# Computed substitutions in an antibody Fv against a YebC/PmpR family regulator

The target is a YebC/PmpR family DNA-binding transcriptional regulator from Gammaproteobacteria, shown here as a sequence that may be one domain of it.

Target: NLGTDGSVAYMFEHKGQISFAPGVDEEALMDAALEAGADDVVVNDDGSIDVFTTFADFISVNEALAAAGFKGDEAEVTMIPSTTATLDLET

Starting antibody, VH and VL, each numbered sequentially: VH: QVQLVESGPGRVKPSQTLSLTCTVSGDSISGIRQRWNWIRQPAGKELEWIGRIISRGGTIYNPSLKSRVTISVDRSKNEFSLTLNSVTAADTAVYFCGRRDAGQGIAYWGQGTLVTVSS VL: AIQMTQSPSTLSASVGDRVTITCRASQDIYFVLAWYQQKPGKAPKLLIYDADKLQSGVPTRFSGSGSGTEFTLTISSLQPDDFASYYCQQLLGTATFGRGTKVEIK

Computed backbone of the complex, before any changes:
């Protein structure tokens, strides 16, 4: 629904998501992931951990985590809204 | 606005080390969604990507240059740097720094600086 | 290493022409491809990212298409400002530029 008055447009990007079961050393995983180029690390309520990457960096981050001893339970690419942009008259 | 400016010596002797700095203004280099790139272009020739660094230090390099290249970041100075060892005349080029936001291409470029490798 | 084969290397065209430039990747890069315009003495300007997404401020006569290993930049009606060199770049992990296409006045 682009182009409405005062409208907000979503920018979508493909993201990599690498999920880890509860019990992984959170601090060590977060440090390794962010140093490898991950965008975010989320600790879920059940103690599981999700590492998010851009699609372009997904493989390299996953390989770096595996080399550091963190092998994810599941890895996949999803399409996620990344930012909000106002489509208006300024450009 | 965000500006990137390359700086360094314009001339380097063969077999020595080329060192360049990209100074970033108008935004912080410390964000996690930016990739800080070096790219070069010999006169009249194609663009060649050298590598990139993220704020936390993670690097990816062009495999053809990896043995000679180091990219580093200084968050306190809002700068990132390129070191290329053992240069030859083939390394003569205009060197650009560039910012790629995650999920996009390289949208912000410096104006480039010419580095000539000569005796 | 991923190689990018860009064609043609030089293209002669007139104002108003539809211009098509292609890039081929040596392996599947999915959609992770950008297109740039470069004029002599200037830094490149981003036109397209993720194969088909138009960068802010870029005229709509520019469009991109393709996925996998085959990609196309199209200029629907060439304008005087569009005589320039164009480069594709794969951005999957490493980043490799194509060799460029120079669009010249016929």
């Amino acid at each position: 629904n682009l182009g409405t008055d005062g409208s907000v447009a979503y920018m979508f990007e493909h993201k990599g998501q690498i999920s880890f079961a509860p019990g992984v050393d959170e601090e060590a995983l977060m440090d390794a992931a962010l140093e490898a180029g991950a965008d975010d690390v989320v600790v879920n309520d059940d103690g599981s951990i999700d590492v998010f990457t851009t699609f372009a960096d997904f493989i390299s981050v996953n390989e770096a985590l595996a080399a550091a001893g963190f092998k994810g339970d599941e890895a996949e690419v999803t399409m996620i809204p990344s930012t909000t942009a106002t489509l208006d008259l300024e450009t | 606005q965000v500006q990137l400016v390359e700086s360094g010596p314009g001339r380097v002797k063969p077999s020595q080390t080329l060192s360049l700095t990209c100074t970033v203004s108008g935004d912080s280099i410390s964000g996690i969604r930016q990739r800080w790139n070096w790219i070069r272009q010999p006169a009249g020739k194609e663009l060649e990507w050298i590598g990139r660094i993220i704020s936390r230090g993670g690097t990816i390099y062009n495999p053809s240059l990896k043995s000679r290249v180091t990219i580093s970041v200084d968050r306190s100075k809002n700068e990132f740097s390129l070191t290329l060892n053992s240069v030859t005349a083939a390394d003569t080029a205009v060197y650009f720094c560039g910012r790629r936001d995650a999920g996009q291409g390289i949208a912000y470029w410096g104006q480039g600086t010419l580095v000539t490798v000569s005796s | 290493a991923i190689q990018m084969t860009q064609s043609p290397s030089t293209l002669s065209a007139s104002v108003g022409d539809r211009v098509t430039i292609t890039c081929r990747a040596s392996q599947d890069i999915y959609f992770v491809l950008a297109w740039y315009q470069q004029k002599p003495g200037k830094a490149p300007k981003l036109l397209i990212y993720d194969a088909d997404k138009l960068q802010s401020g870029v005229p709509t006569r520019f469009s991109g298409s393709g996925s996998g290993t085959e990609f196309t930049l199209t200029i629907s009606s060439l304008q005087p400002d569009d005589f320039a060199s164009y480069y594709c770049q794969q951005l999957l992990g490493t980043a490799t530029f194509g060799r460029g296409t120079k669009v010249e006045i016929k």

Every structure and every binding outcome below is computed; none has been measured.

## VL tyrosine 30 to phenylalanine

The VL tyrosine 30 to phenylalanine design is predicted to bind the target as well as the starting antibody, which remains the incumbent. Residue 30 sits in CDR-L1, where Tyr30 packs against the target's Phe55. Phe30 makes the same contact. The likely reason for the tie is that the aromatic ring does the work here and the hydroxyl adds little.

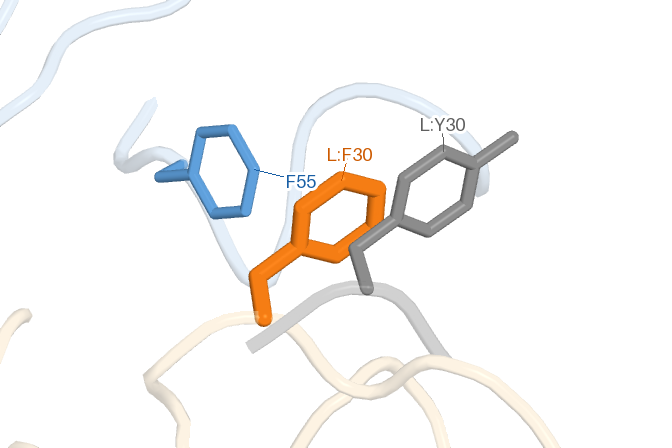
Close-up of VL tyrosine 30 to phenylalanine beside the target's Phe55, with the old side chain in gray, the new one in orange and the target's residue in blue. The close-ups each come from a single predicted structure, whose polar contacts are dashed; the text goes by what most predictions agree on, which may be fewer bonds.

## VL valine 32 to isoleucine

The VL valine 32 to isoleucine design is scored against the incumbent, and its predicted binding is judged equivalent, so valine stays. This CDR-L1 side chain also lies against the target's Phe55, and isoleucine keeps that contact. VL Leu92, in CDR-L3, loses its own packing on Phe55. Presumably one greasy side chain simply replaces another of similar character.

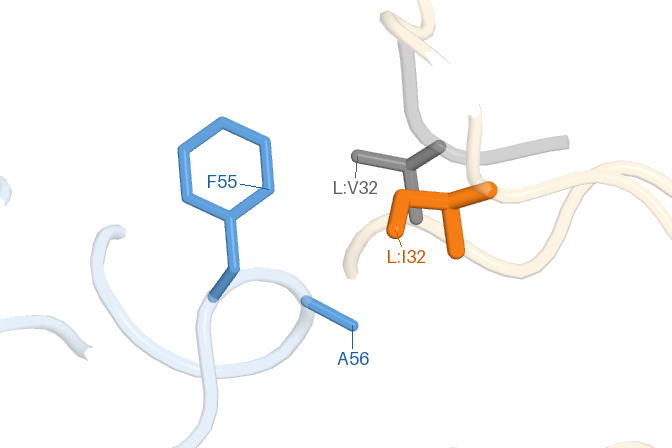
Close-up of VL valine 32 to isoleucine, with the target's Phe55 and Ala56.

## VH glycine 58 to glutamate

A change is made in CDR-H2: VH glycine 58 to glutamate. The predicted outcome for binding is a large decline, and the incumbent stands. Gly58 has only slight contact with the target's Glu35. The model finds no reliable placement for Glu58, so its contacts can't be read. A plausible cause is charge: the substitution brings a second acidic side chain towards Glu35, though the added bulk could matter as well.

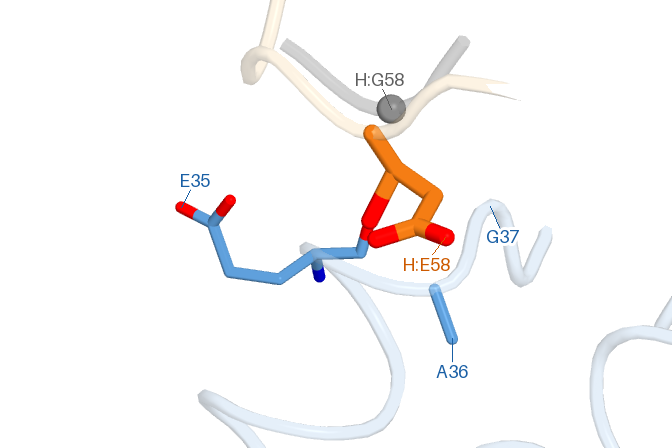
Close-up of VH glycine 58 to glutamate, with the target's Glu35, Ala36 and Gly37.

## VL phenylalanine 31 to tryptophan

For the VL phenylalanine 31 to tryptophan design, we'd expect binding on par with the incumbent's, which is kept. Phe31, in CDR-L1, packs on the target's His14 and Phe55, and Trp31 covers the same two residues. This patch seems to accept a larger aromatic ring without rewarding it.

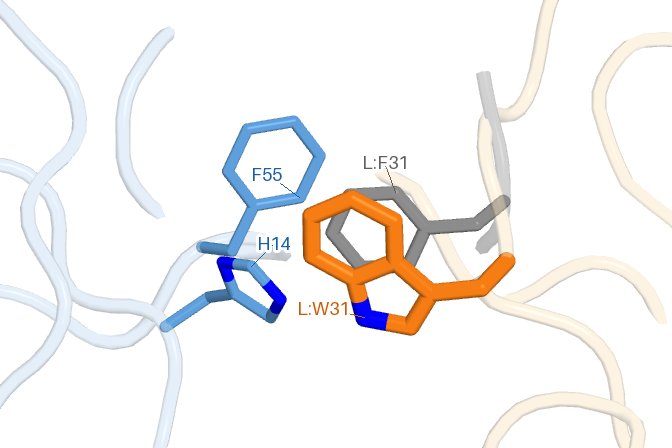
Close-up of VL phenylalanine 31 to tryptophan, with the target's His14 and Phe55.

## VH isoleucine 54 to threonine

The VH isoleucine 54 to threonine design is predicted to bind the target more tightly than the incumbent, and it becomes the new one. Ile54, in CDR-H2, only grazes the target's stretch from Leu34 to Gly37. Thr54 uses its side chain to hydrogen-bond to the backbone of Glu35. Nearby, VH Arg52 gives up its salt bridge with the target's Asp57 for a hydrogen bond to the backbone of Ala36, and VL Val32 now also packs on Ala56. The gain probably comes from putting a small polar group where the target offers polar backbone.

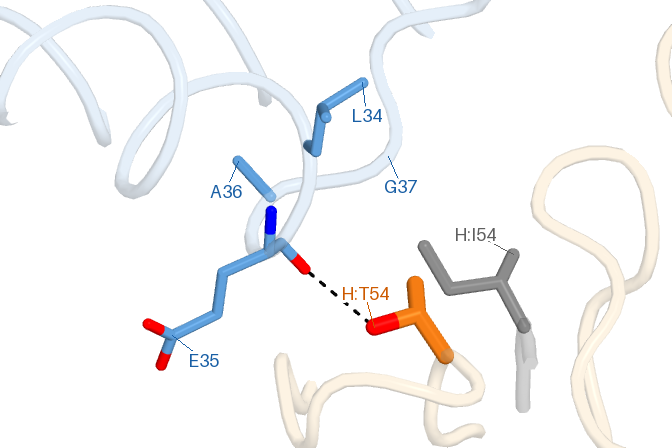
Close-up of VH isoleucine 54 to threonine, with the target's Leu34, Glu35, Ala36 and Gly37.

## VH arginine 100 to leucine

The VH arginine 100 to leucine design is scored against the incumbent, and its predicted binding is judged better. Leucine is carried forward. Arg100, in CDR-H3, has only marginal contact with the target's Ala56 and Asp57, and Leu100 has no lasting contact at all. Two other interactions disappear: the salt bridge from VH Arg35 to Asp39 and the hydrogen bond from VH Arg52 to the backbone of Ala36. The contacts therefore don't explain the improvement. Perhaps a charge with no firm partner was a burden at this position.

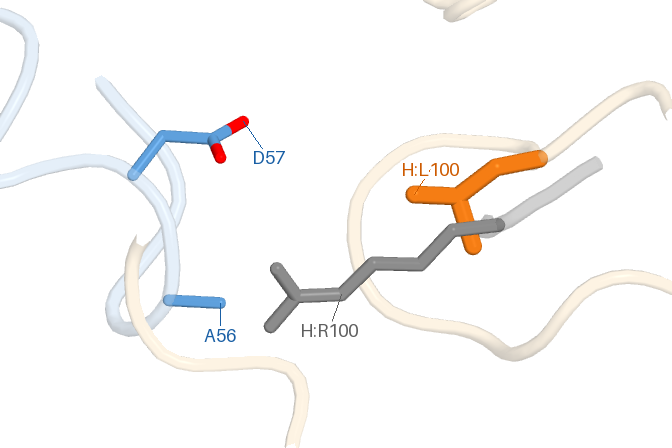
Close-up of VH arginine 100 to leucine, with the target's Ala56 and Asp57.

## VL leucine 91 to tyrosine

A change is made in CDR-L3: VL leucine 91 to tyrosine. The predicted outcome for binding is no change, and the incumbent keeps its leucine. Leu91 hardly meets the target's Ala56, whereas Tyr91 packs on it. Other contacts appear too, including a backbone-to-backbone hydrogen bond between VL Gly93 and Ala56 and a salt bridge between VH Arg35 and Asp39. A longer list of contacts does not bring a better prediction here, and the contacts don't say why.

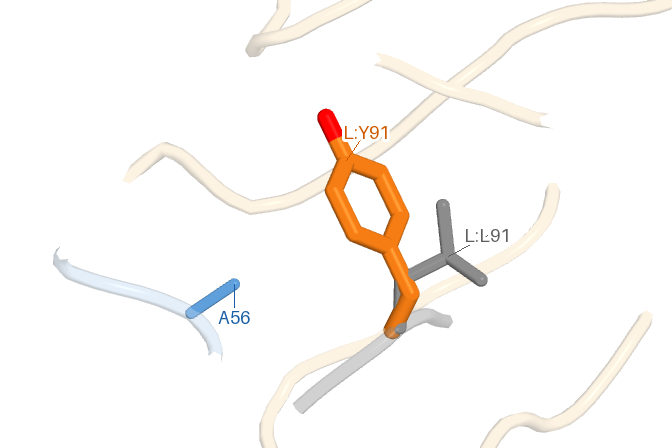
Close-up of VL leucine 91 to tyrosine, with the target's Ala56.

## VH leucine 100 to glutamine

For the VH leucine 100 to glutamine design, we'd expect binding on par with the incumbent's, so leucine stays. Neither side chain holds a steady contact with the target. That fits a position where polar and greasy side chains are interchangeable as long as they are uncharged.

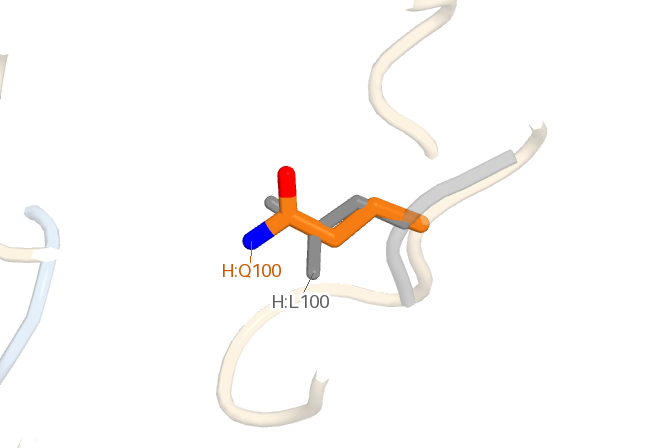
Close-up of VH leucine 100 to glutamine, where no target residue is close enough to be drawn.

## VL valine 32 to alanine

The VL valine 32 to alanine design is predicted to bind the target far less tightly than the incumbent, which is retained. Val32 packs on both Phe55 and Ala56 of the target; Ala32 reaches only Phe55. Several contacts arise elsewhere, among them a salt bridge from VH Arg52 to Asp57, but they don't rescue the prediction. Lost bulk is the likely culprit, since the larger isoleucine was tolerated at this position.

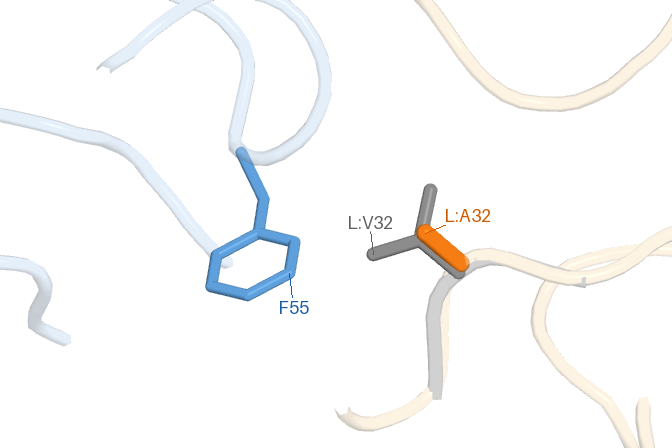
Close-up of VL valine 32 to alanine, with the target's Phe55 and the old binder laid onto the new pose.

## VH arginine 35 to leucine, VH arginine 56 to histidine, VL phenylalanine 31 to tyrosine

This triple design is scored against the incumbent, and its predicted binding is judged far worse; none of the three substitutions is kept. In the incumbent, VH Arg35 (CDR-H1) forms a salt bridge with the target's Asp57, hydrogen-bonds to the backbone of Gly37 and packs on that glycine. VH Arg56 (CDR-H2) packs on Leu34 and Glu35, and VL Phe31 on His14 and Phe55. The variant has no trustworthy modelled pose. Leucine cannot replace arginine's charge, which may contribute, but the three effects can't be separated.

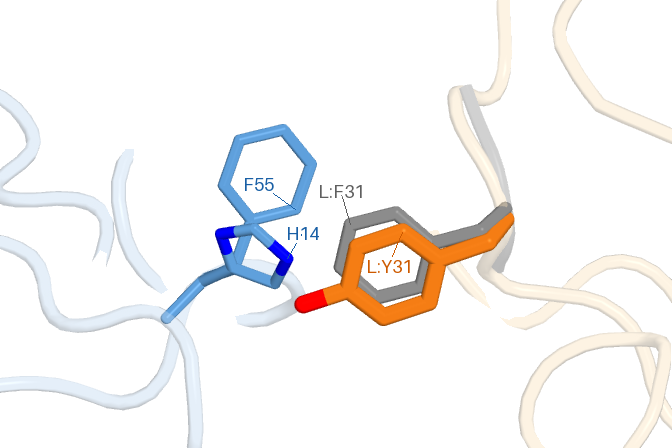
Close-up of VL phenylalanine 31 to tyrosine, with the target's His14 and Phe55 and the variant laid onto the earlier design's pose.

## VH glycine 57 to glutamate, VL phenylalanine 31 to leucine, VL leucine 92 to serine

A change is made at three positions: VH glycine 57 to glutamate, VL phenylalanine 31 to leucine and VL leucine 92 to serine. The predicted outcome for binding is a large decline, and the incumbent is unchanged. Gly57, in CDR-H2, lies close to the target's Glu35 with little contact, Phe31 packs on His14 and Phe55, and Leu92 packs on Ala56. The new side chains have no dependable placement. An added acid near Glu35, a lost aromatic ring and a lost greasy side chain could each hurt, and nothing here tells them apart.

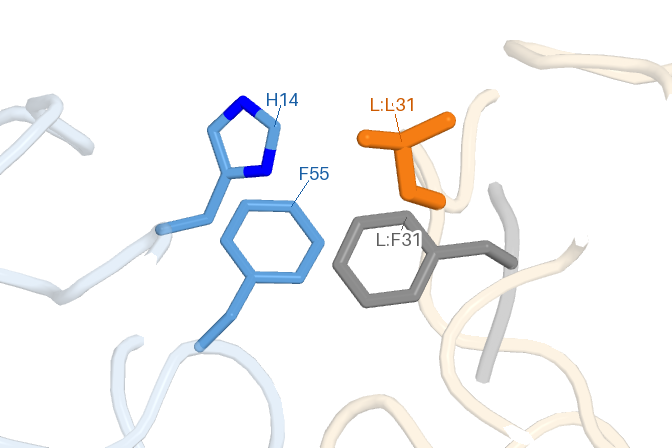
Close-up of VL phenylalanine 31 to leucine, with the target's His14 and Phe55.

## VH glutamine 34 to leucine, VH leucine 100 to glutamine, VL leucine 91 to tyrosine

For this triple design, we'd expect binding to be stronger than the incumbent's, and all three substitutions are carried forward. Tyr91 packs on the target's Ala56, and VL Gly93 regains its backbone hydrogen bond with that residue. Position 34 in CDR-H1 and position 100 in CDR-H3 have no steady target contact before or after, and VH Ile32 loses its packing on Asp39. The substitutions at 91 and 100 each made no difference alone, so the gain may come from Leu34 or from the combination. The contacts don't settle which.

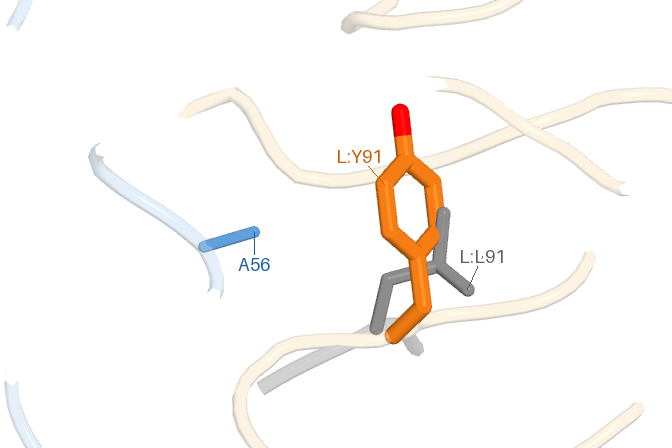
Close-up of VL leucine 91 to tyrosine in this triple design, with the target's Ala56.

## VH arginine 33 to lysine, VH glycine 105 to serine, VL tyrosine 91 to leucine

This triple design is predicted to bind the target less tightly than the incumbent, which stays as it was. Arg33, in CDR-H1, packs on and forms a salt bridge with the target's Asp39, despite the like charge of Lys15 nearby. Lys33 still packs on Asp39, but the salt bridge is gone. Position 105, in CDR-H3, has no steady contact with either residue. Leu91 gives up the packing on Ala56, and the Gly93 backbone hydrogen bond goes too. The weaker hold on Asp39 may matter, but the decline can't be assigned to one substitution.

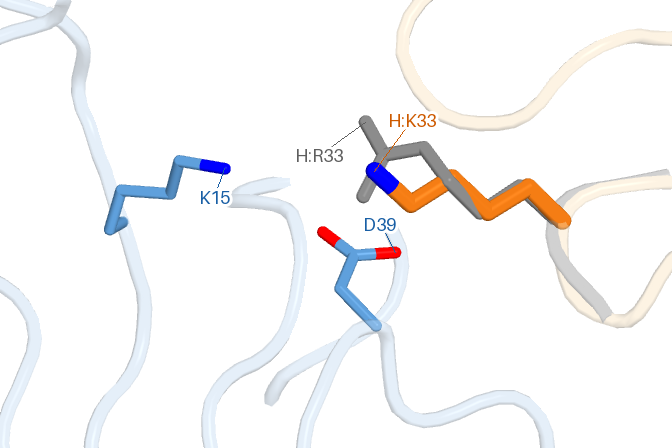
Close-up of VH arginine 33 to lysine, with the target's Lys15 and Asp39.

## VH arginine 35 to phenylalanine

The VH arginine 35 to phenylalanine design is scored against the incumbent, and its predicted binding is judged far worse, so arginine stays. Phe35 still packs on the target's Gly37 and Asp57, but it has neither the salt bridge with Asp57 nor the hydrogen bond to the Gly37 backbone. VH Arg52 picks up a salt bridge with Asp57, evidently without making good the loss. With only one substitution in play, the result points to the need for a charged, hydrogen-bonding side chain here.

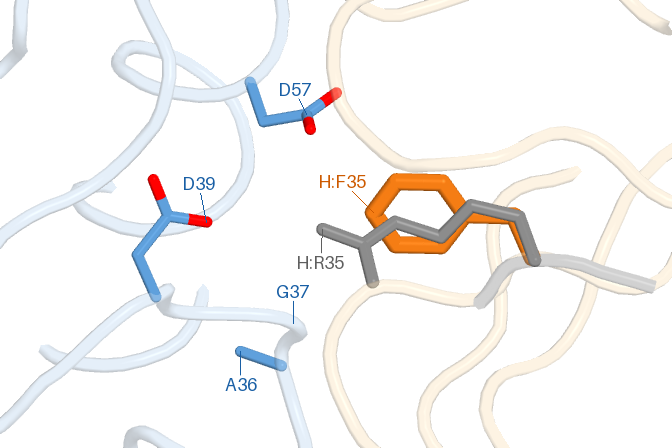
Close-up of VH arginine 35 to phenylalanine, with the target's Ala36, Gly37, Asp39 and Asp57.

## VH arginine 35 to isoleucine, VH arginine 56 to valine, VL valine 32 to tyrosine

A change is made at three positions: VH arginine 35 to isoleucine, VH arginine 56 to valine and VL valine 32 to tyrosine. The predicted outcome for binding is a large decline, and the incumbent holds. No reliable pose emerges for the new side chains. Losing the charge of Arg35 is probably part of the cause, given the phenylalanine result, but the shares of Val56 and Tyr32 remain unknown.

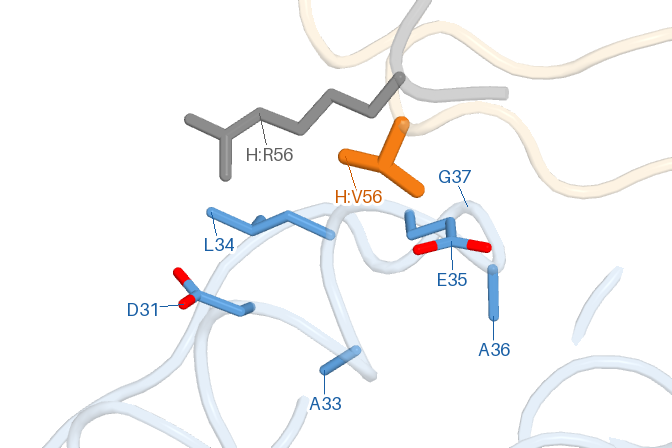
Close-up of VH arginine 56 to valine, with the target's Asp31, Ala33, Leu34, Glu35, Ala36 and Gly37 and the variant laid onto the earlier design's pose.

## VH threonine 54 to histidine

For the VH threonine 54 to histidine design, we'd expect binding to be far weaker than the incumbent's, and threonine is kept. Thr54 hydrogen-bonds to the backbone of the target's Glu35. His54 bonds to the backbone of Leu34 instead and packs on Gly37, while VH Arg35 loses its own packing on Gly37. Arg52 gains a salt bridge with Asp57, yet the prediction still falls. Histidine is probably too large for this spot, even though it can hydrogen-bond.

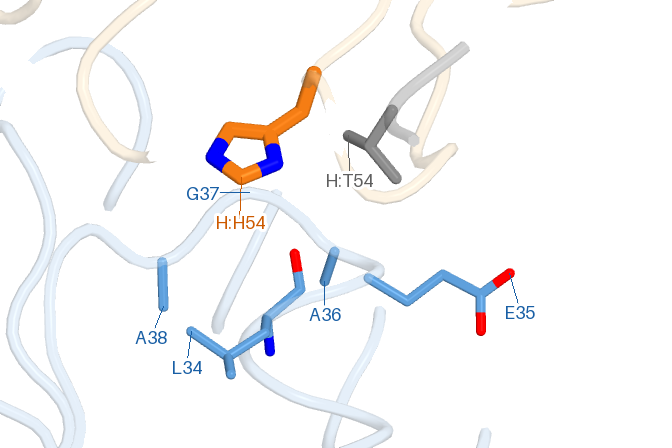
Close-up of VH threonine 54 to histidine, with the target's Leu34, Glu35, Ala36, Gly37 and Ala38.

## VH glycine 58 to arginine

The VH glycine 58 to arginine design is predicted to bind the target far less tightly than the incumbent, and glycine stays. In the incumbent, Gly58 shares a backbone-to-backbone hydrogen bond with the target's Glu35. Arg58 has no dependable placement. Its charge is opposite to that of Glu35, yet it fares badly, as glutamate did. Size, rather than charge alone, is therefore the likelier problem.

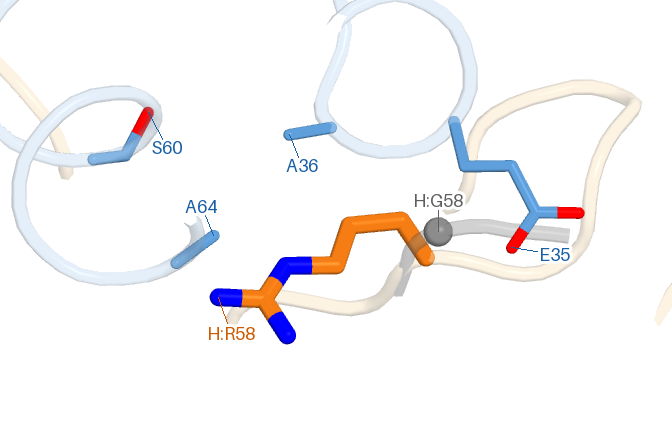
Close-up of VH glycine 58 to arginine, with the target's Glu35, Ala36, Ser60 and Ala64.

## The best design

The best design overall is the incumbent that combines VH Leu34, Thr54 and Gln100 with VL Tyr91. Its predicted binding is far better than the starting antibody's, and its modelled interface is a confident one.

Final antibody, VH and VL: VH: QVQLVESGPGRVKPSQTLSLTCTVSGDSISGIRLRWNWIRQPAGKELEWIGRITSRGGTIYNPSLKSRVTISVDRSKNEFSLTLNSVTAADTAVYFCGRQDAGQGIAYWGQGTLVTVSS VL: AIQMTQSPSTLSASVGDRVTITCRASQDIYFVLAWYQQKPGKAPKLLIYDADKLQSGVPTRFSGSGSGTEFTLTISSLQPDDFASYYCQQYLGTATFGRGTKVEIK

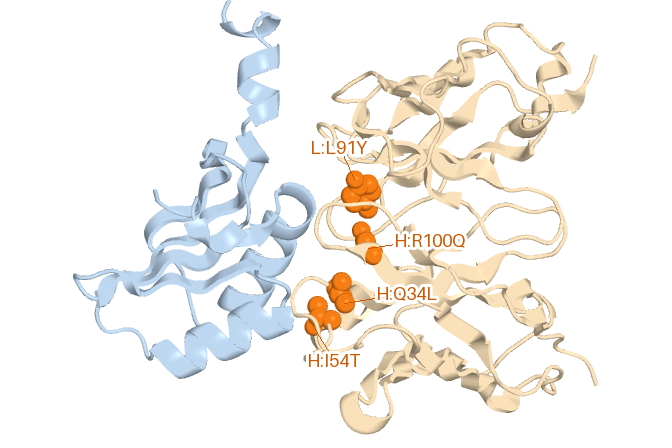
The whole final complex, with the target in pale blue, the binder in pale orange and the side chains that differ from the start as orange spheres.

## What this target wants from a binder

The predictions favor a VH that meets the target's acidic residues and exposed backbone with matching polar groups. Arg35 is the clearest case: phenylalanine alone is strongly disfavored there, and both designs carrying leucine or isoleucine also fall, though in company. Arg33, facing Asp39, looks worth keeping, but lysine was tried only alongside other substitutions. The same caution applies to Arg56.

Near Glu35, the predictions favor small residues in CDR-H2. Threonine at 54 beats isoleucine and histidine, and glycine at 58 beats both glutamate and arginine. Glutamate at 57 appears only in a failed combination, so that warning is weaker.

The VL side should offer a greasy, partly aromatic surface to Phe55, Ala56 and His14. Position 30 accepts tyrosine or phenylalanine, and position 31 phenylalanine or tryptophan. Position 32 wants the bulk of valine or isoleucine; alanine is too small. Leu92 packs here too, but its replacement by serine was never isolated. Tyrosine at 91 adds contact, though its benefit shows only in combination.

In CDR-H3, an uncharged residue at 100 is favored over arginine, for reasons the contacts leave open. The broader caution is to avoid bulk against Glu35, to avoid removing the charge at Arg35, and not to assume that more contacts mean tighter predicted binding.